Substitutions in an antibody Fv against an Imm33 domain-containing protein

The target was an immunity protein Imm33 domain-containing protein from Actinomycetaceae: MADTQSPEIPEFIPKSGACLVTNTILSGEGRLKWCVREESARPEDNGWRFFSHIDTDEYLADPSNFTVISFNHAIRIEPAVMGLYDLPVGTDVQLVVDEKGRRFMDNETGDVVIGPSSDGDSPEDTHED

The starting Fv, numbered sequentially along each chain, was: VH: EVKLEESGGGLVQPGGSMKLSCAASGFIFEYLLVDWVRQSPEKGLEWVAEIQNIDFDNAIHYAESVKGRFTVSRDDSKSSVYLQMNSLRAEDTGIYYCSGTWFRYWGQGTLVTVSA VL: QVVLTQSPGIMSASPGEKVTITCSASSSSGYMYWFQQKPGTSPKLWIYSTSNLYSGVPARFRGSGSGTSYSLTISRMEAEDAATYYCQQVVDYTVTFGGGTKLEIK

The predicted pose of the binder on its target:
């Protein structure tokens, strides 16, 4: 039998577990923007928490605005998330998307953590407004 | 606003059966995972079962004390989770809560009394 | 199978006193959750992943511990803190609660 019966969510990373996303990401109203990794509380919880570009501090303070999804589902929503998988608890980054692609920048330092750096080889690289 | 509401509790004789419902509103229901937890004065809080969401194939896990007697199911068209309890025993007496999203949300509970 | 043993089962504290509730696990296998429950209401998640206060929990609460020994501490007891506190752990998809500690105000 052909592989055309595959699950709706591909298994990008086997056994990558569960994470939390805000409902605005899951509904498609917001784009995945902010990513933090917390300590896991359950075997399947990989500690990742994802927030959208439209989520206010008030929205994020309300636990009812979060949903558990698989990490592979988060990758399907935003493929750049795959690169975050092995980053440690305490990671706090934001996704920057420009003409050159996607990169994650540390929210405390502003350094590029994953993805193309603007400082070496990217004359067409533009920062997001 | 999210809400979980249990129903279906009542009095039942030992060996009997009862079906509890957990109605959910305000959730993206196919992604809601639910735990059943019961409470009695003797044992306090006691986990009963969990049903995962669609991302985890709606997998179900049971406490050893209820395996083979209790069955969890979900019906997305009714935004509800069910706990079918068979072969009830006196020690199954308690308030039964449904709890969502890794115990972040709790219903009000429904009382089940198993008494001869 | 993990067994969670809470101590004490019941205690009283005066306003302003420091309160410590302990939870011992039979094996070293995870992080600890804590729940608060007041009479006639449902439990509420209070502390997750051993030391993180859930949304809306007052800063006077603290969770700590590792291995088999965990505690919930209230730096200064207030009347509203009178409740029953349950510890919880999840291991291999099995959820276990402690027996509870009823905290009363003097």
């Amino acid at each position: 039998m052909a592989d055309t019966q595959s699950p709706e969510i591909p298994e990008f990373i086997p056994k990558s577990g569960a994470c939390l996303v805000t409902n605005t990401i899951l509904s498609g109203e917001g784009r995945l923007k902010w990513c933090v990794r917390e300590e896991s509380a359950r075997p399947e919880d990989n500690g990742w928490r994802f927030f959208s570009h439209i989520d206010t501090d008030e929205y994020l303070a309300d636990p009812s605005n979060f949903t558990v999804i698989s990490f592979n589902h988060a990758i399907r929503i935003e493929p750049a998330v795959m690169g975050l998988y092995d980053l440690p608890v305490g990671t706090d980054v934001q996704l920057v998307v420009d003409e050159k692609g996607r990169r994650f920048m540390d929210n405390e330092t502003g350094d590029v953590v994953i993805g193309p750096s603007s400082d070496g080889d990217s004359p067409e690289d533009t920062h997001e407004d | 606003e999210v809400k979980l509401e249990e129903s279906g509790g009542g009095l039942v004789q030992p060996g009997g059966s009862m079906k509890l419902s957990c109605a959910a509103s305000g959730f993206i229901f196919e992604y809601l995972l639910v735990d059943w937890v019961r409470q009695s004065p003797e044992k306090g809080l006691e986990w009963v079962a969990e049903i995962q969401n669609i991302d985890f194939d709606n997998a179900i896990h049971y406490a050893e004390s209820v395996k083979g007697r209790f069955t969890v199911s979900r019906d997305d068209s009714k935004s509800s989770v069910y706990l079918q309890m068979n072969s009830l025993r006196a020690e199954d007496t308690g308030i039964y809560y449904c709890s969502g999203t890794w115990f972040r949300y709790w219903g009000q509970g429904t009382l089940v009394t198993v008494s001869a | 199978q993990v067994v969670l043993t809470q101590s004490p089962g019941i205690m009283s504290a005066s306003p302003g006193e420091k309160v410590t509730i302990t939870c011992s696990a039979s094996s070293s296998s995870g992080y600890m959750y804590w729940f608060q429950q007041k009479p006639g209401t449902s439990p509420k998640l209070w502390i997750y992943s051993t030391s993180n206060l859930y949304s809306g929990v007052p800063a006077r609460f603290r969770g700590s511990g590792s291995g088999t020994s965990y505690s919930l501490t209230i730096s200064r007891m207030e009347a509203e803190d009178a409740a029953t506190y349950y510890c919880q752990q999840v291991v291999d998809y099995t959820v276990t609660f402690g027996g509870g500690t009823k905290l009363e105000i003097k």

Every structure and binding effect described here was predicted by computation rather than measured.

The first mutant combined VL S49T, Y54H and D92N and was predicted to be harmful. VL T49 still lay against target E39 but lost the serine's hydrogen bond to its backbone. That loss was a plausible cause, since VL H54 kept the contact with target P63 and VL N92 stayed at the fringe of the interface.

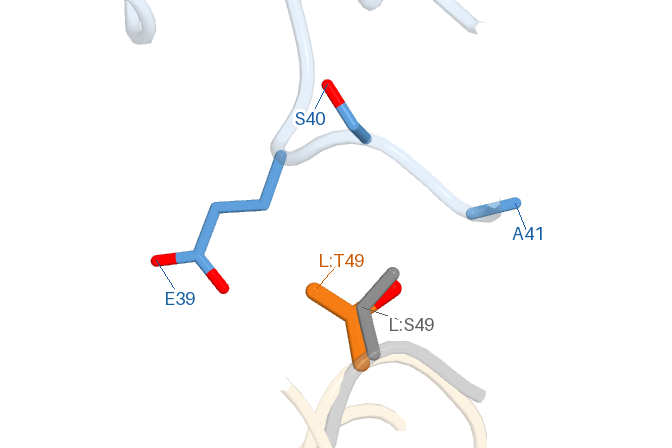
VL S49T near target E39, S40 and A41, with the old side chain gray, the new one orange and target residues blue. In every panel, a dashed line is a polar contact in that particular model; the text goes by what most predictions agree on, which may be fewer bonds.

VL S49E, S55N and Y93D, also made in the starting design, were predicted to be very harmful. VL E49 hydrogen-bonded to the backbone of target S40 and A41 but brought a negative charge close to E39. VL D93 gave up the tyrosine's contact with target E44, while VL N55 bonded as the serine had. Added acids probably suited these acidic surroundings poorly.

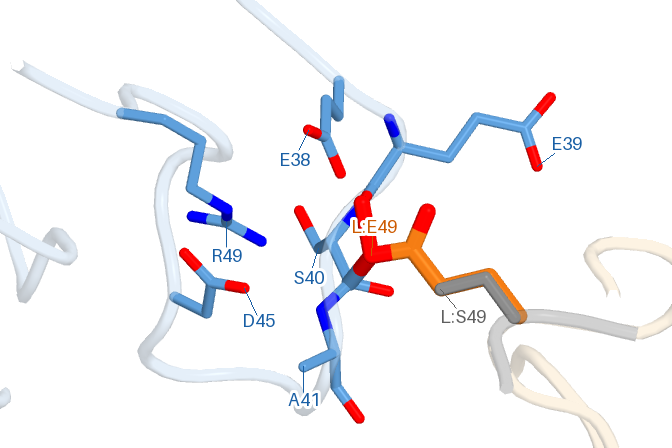
VL S49E among target E38, E39, S40 and A41.

The combination of VH D57N with VL V90E and Y93H was predicted to be helpful. VL E90 kept the valine's packing against target R42 and P43 and added a salt bridge to R42, despite the nearby E44. The other substitutions engaged the target's N-terminus. VL H93 left target E44 for M1, and VH N57, where the aspartate had no steady partner, hydrogen-bonded to the backbone of target T4 and Q5. Any of the three could have contributed, and all were carried forward.

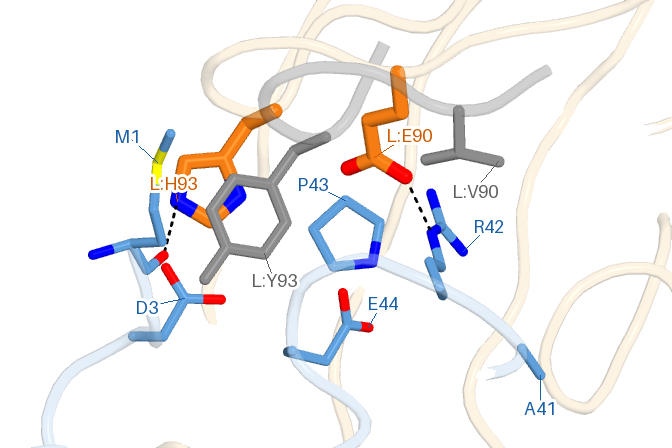
VL V90E and Y93H with target M1, D3, R42, P43 and E44.

Against this new best design so far, VH Y31Q, L33R and Y105A were predicted to be strongly harmful. No reliable complex emerged, so only the old contacts offered clues. VH Y31 had rested on target L26, T67, I69 and H73, VH L33 on target V68, and VH Y105 on target P63. Removing two rings and putting a charge beside a valine probably spoiled this largely nonpolar packing.

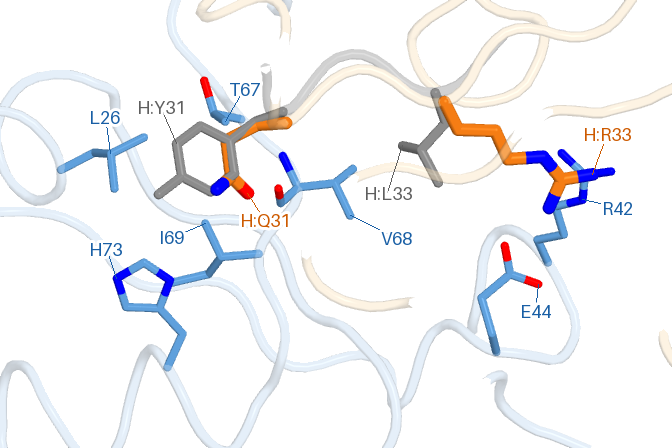
VH Y31Q and L33R laid onto the earlier design's pose, near target L26, T67, V68, I69 and H73.

A mutant carrying VL Y33T, S49R and V95Y was predicted to be harmful. VL R49 formed a salt bridge with target E39, and VL Y95 hydrogen-bonded to target R42. However, the short VL T33 lost the tyrosine's contacts with target S40 and A41, and VH D35 lost its salt bridge to target R42. The new contacts apparently did not repay these losses.

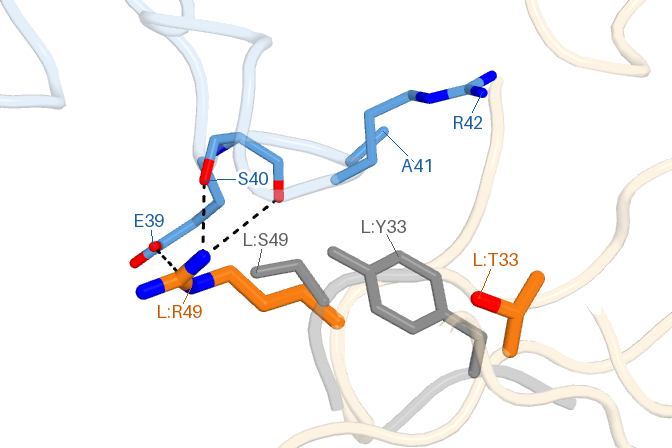
VL S49R and Y33T beside target E39, S40, A41 and R42.

Pairing VH Y31H with the reversion VH N57D was predicted to be very harmful. VH H31 kept much of the tyrosine's packing and bonded to the backbone of target V68, but no longer reached H73. VH D57 let go of target T4, Q5 and S6, and the backbone bonds from VH D55 to that segment vanished too. Release of the N-terminus may therefore have mattered as much as the smaller ring.

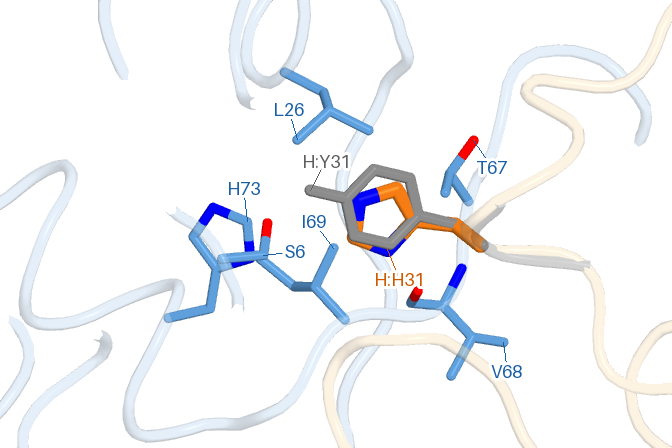
VH Y31H with target L26, T67, V68, I69 and H73.

For VH Y31V, I54K and R104F, the predicted effect was severely harmful. The Fv could not be placed with confidence. VH I54 and R104 had only grazed the target, so suspicion fell on replacing the broad ring of VH Y31 with a small valine, although that substitution was not tested alone.

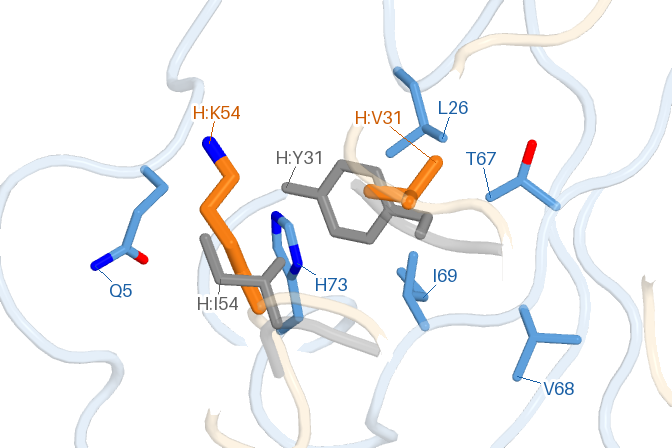
VH Y31V and I54K near target Q5, L26, I69 and H73.

VH Y31D together with VL S55Q was predicted to be highly harmful, and the binding geometry was again uncertain. VL S55 had no steady contact in the best design so far. The likelier cause was VH D31, a short, charged residue ill suited to covering target L26 and I69.

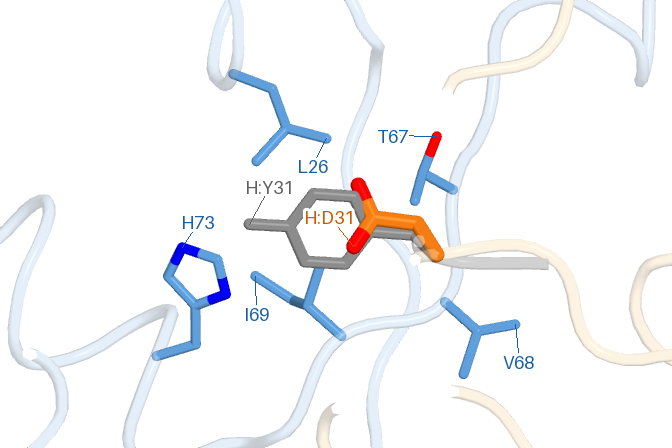
VH Y31D with target L26, T67, I69 and H73.

The next mutant, with VH Y31W and F56I and VL Y54R, was predicted to be very harmful. It gave no dependable structure. Tryptophan may have been too bulky for the tyrosine's site, but the mutant also removed the ring of VH F56, which had lain against target D3, A18 and S70. VL Y54 had merely brushed target P63.

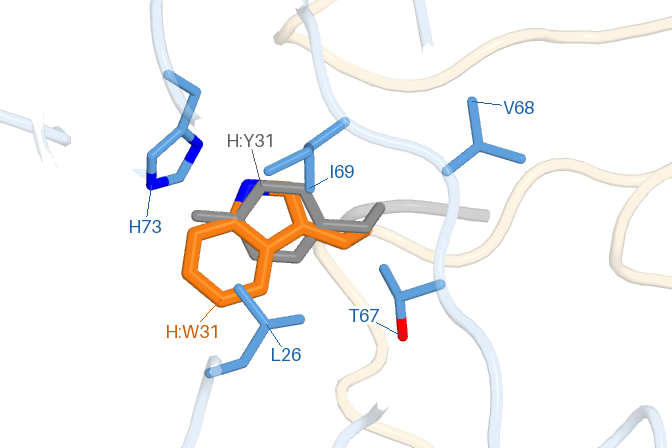
VH Y31W beside target L26, T67, I69 and H73.

VH D55L and VL Y31F were jointly predicted to be strongly harmful, leaving no trustworthy model of the complex. VL Y31 had been peripheral, whereas VH D55 had hydrogen-bonded to target S70 and H73 and, through its backbone, to Q5 and S6. Leucine resembles aspartate in shape, but its side chain cannot accept hydrogen bonds, which probably explained much of the harm.

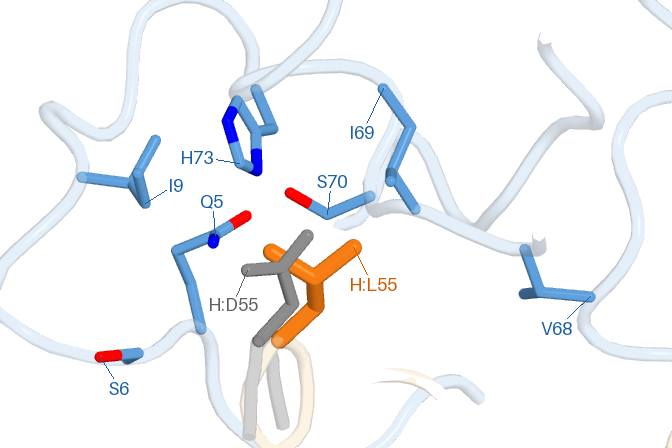
VH D55L laid onto the earlier design's pose, near target Q5, S6, S70 and H73.

Combining VH D55V with VL Y48I was likewise predicted to be very harmful, and the complex could not be modelled reliably. The ring of VL Y48 had touched target E39, so its removal may have contributed. Still, similar results with leucine and valine suggested that VH position 55 needed a polar side chain.

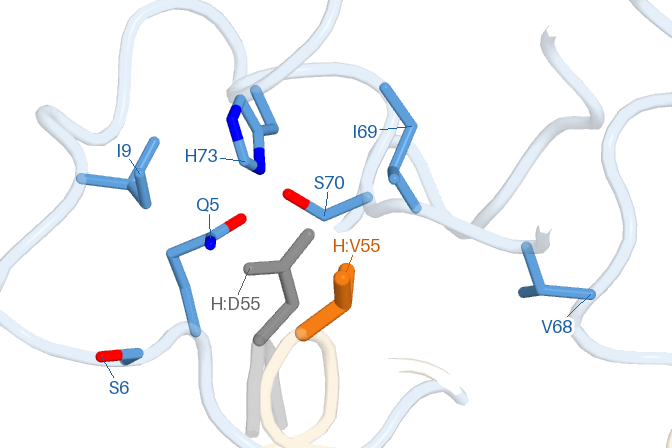
VH D55V laid onto the earlier design's pose, with target S6, I69, S70 and H73.

Together, VH L33V, I54T and A59R were predicted to be severely harmful. VH V33 still met target V68, and VH T54 remained marginal. VH R59 lost the alanine's contact with target D3 despite its opposite charge, and VH D55 lost its backbone bonds to target Q5 and S6. The long arginine may have crowded out the N-terminus.

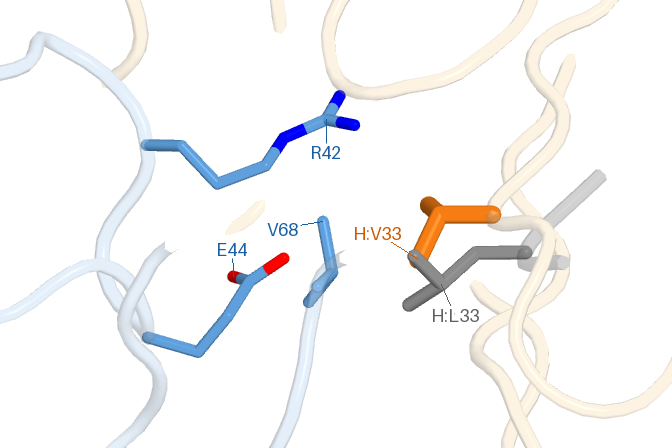
VH L33V with target R42, E44 and V68.

A mutant with VH W102N and VL S55W was predicted to be harmful. VH W102 had spread across target A18, L20, A41, R42, E44, D45 and V68, whereas the asparagine reached only R42. VL W55 gained packing against target A61, D62 and P63, but this seemingly could not replace the large ring at the center of the interface.

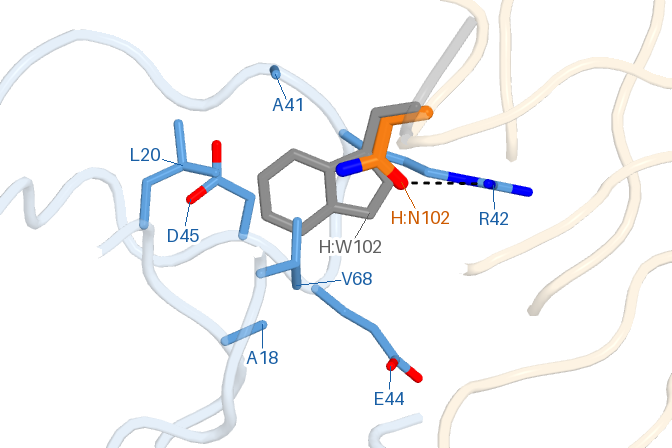
VH W102N among target A18, L20, R42, D45 and V68.

VH Q52N and VL S29V were predicted to be helpful as a pair. VH Q52 had hydrogen-bonded to target E44, and the shorter asparagine bonded to both E44 and D3. VH F56 gained packing against target G17 and E44, although VH W102 and VL Y33 gave up hydrogen bonds. VL position 29 made no steady contact before or after, and neither substitution was tested alone. Both were carried forward.

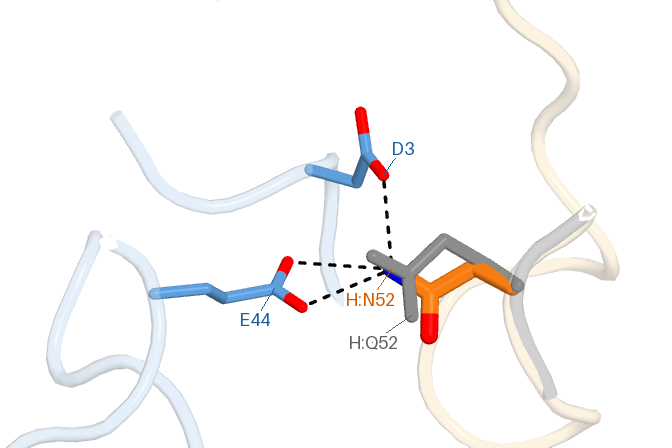
VH Q52N with target D3 and E44.

Added to that design, VH R104K and VL T94I were predicted to be harmless but of no clear benefit. VH R104 had sat near the like charge of target R49, while the lysine only skimmed target L20 and A41. VL position 94 had no steady contact in either form. Any relief of repulsion seemed unimportant, and neither substitution was kept.

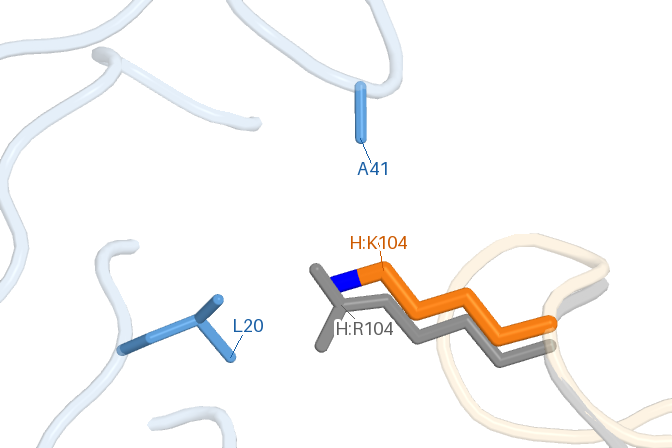
VH R104K near target L20 and A41.

The mutant bearing VH Y31G and L33Y with VL S49N was predicted to be very harmful. Lacking a side chain, VH G31 lost the packing against target L26, I69 and H73. VH Y33 left target V68 for R42 and E44, perhaps competing with VH N52, which lost its bonds to target D3 and E44. A new bond from VL N49 to the backbone of target E39 apparently did not compensate.

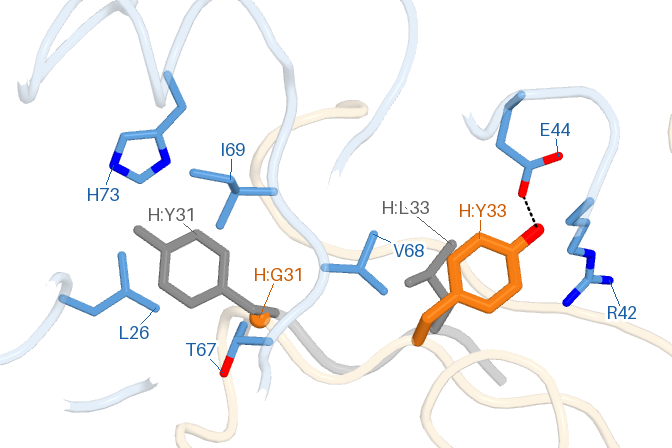
VH Y31G and L33Y with target L26, R42, E44, V68 and I69.

The best design overall carried VH Q52N and D57N and VL S29V, V90E and Y93H, and was predicted to be far better than the start: VH: EVKLEESGGGLVQPGGSMKLSCAASGFIFEYLLVDWVRQSPEKGLEWVAEINNIDFNNAIHYAESVKGRFTVSRDDSKSSVYLQMNSLRAEDTGIYYCSGTWFRYWGQGTLVTVSA VL: QVVLTQSPGIMSASPGEKVTITCSASSSVGYMYWFQQKPGTSPKLWIYSTSNLYSGVPARFRGSGSGTSYSLTISRMEAEDAATYYCQQEVDHTVTFGGGTKLEIK

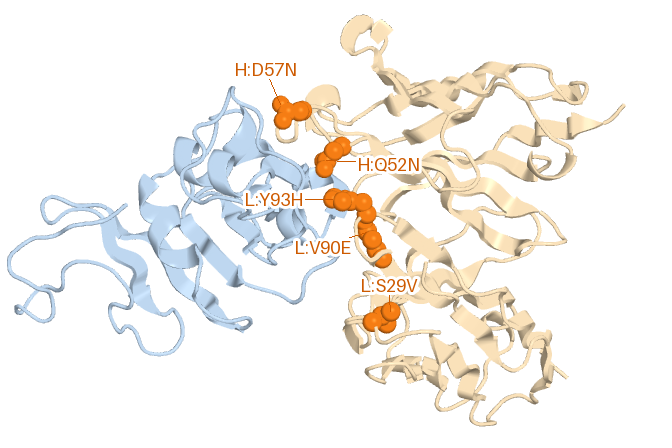
The final complex, with the target pale blue, the Fv pale orange and side chains that differ from the start as orange spheres.

The predictions favored a binder that covered the target's nonpolar surface, with VH Y31 on target L26 and I69, VH L33 on target V68, VH F56 on target A18, and VH W102 across target A18, L20 and V68. Around this core they favored well-placed polar groups. VH D55 bonded to target S70 and H73, and the acids VH D35, VH E50 and VL E90 surrounded target R42. The neutral amides VH N52 and N57, together with VL H93, held the target's N-terminus.

Because substitutions always came in groups, the warnings remained inferences. The predictions argued against replacing VH Y31, even with another ring, making VH D55 hydrophobic, or shrinking VH W102 or VL Y33. They also disfavored an acid at VH position 57 or a long side chain at VH position 59, both beside the target's N-terminus, and every mutant that altered VL S49 fared worse. New contacts tended to be favored when the central packing and existing salt bridges stayed intact.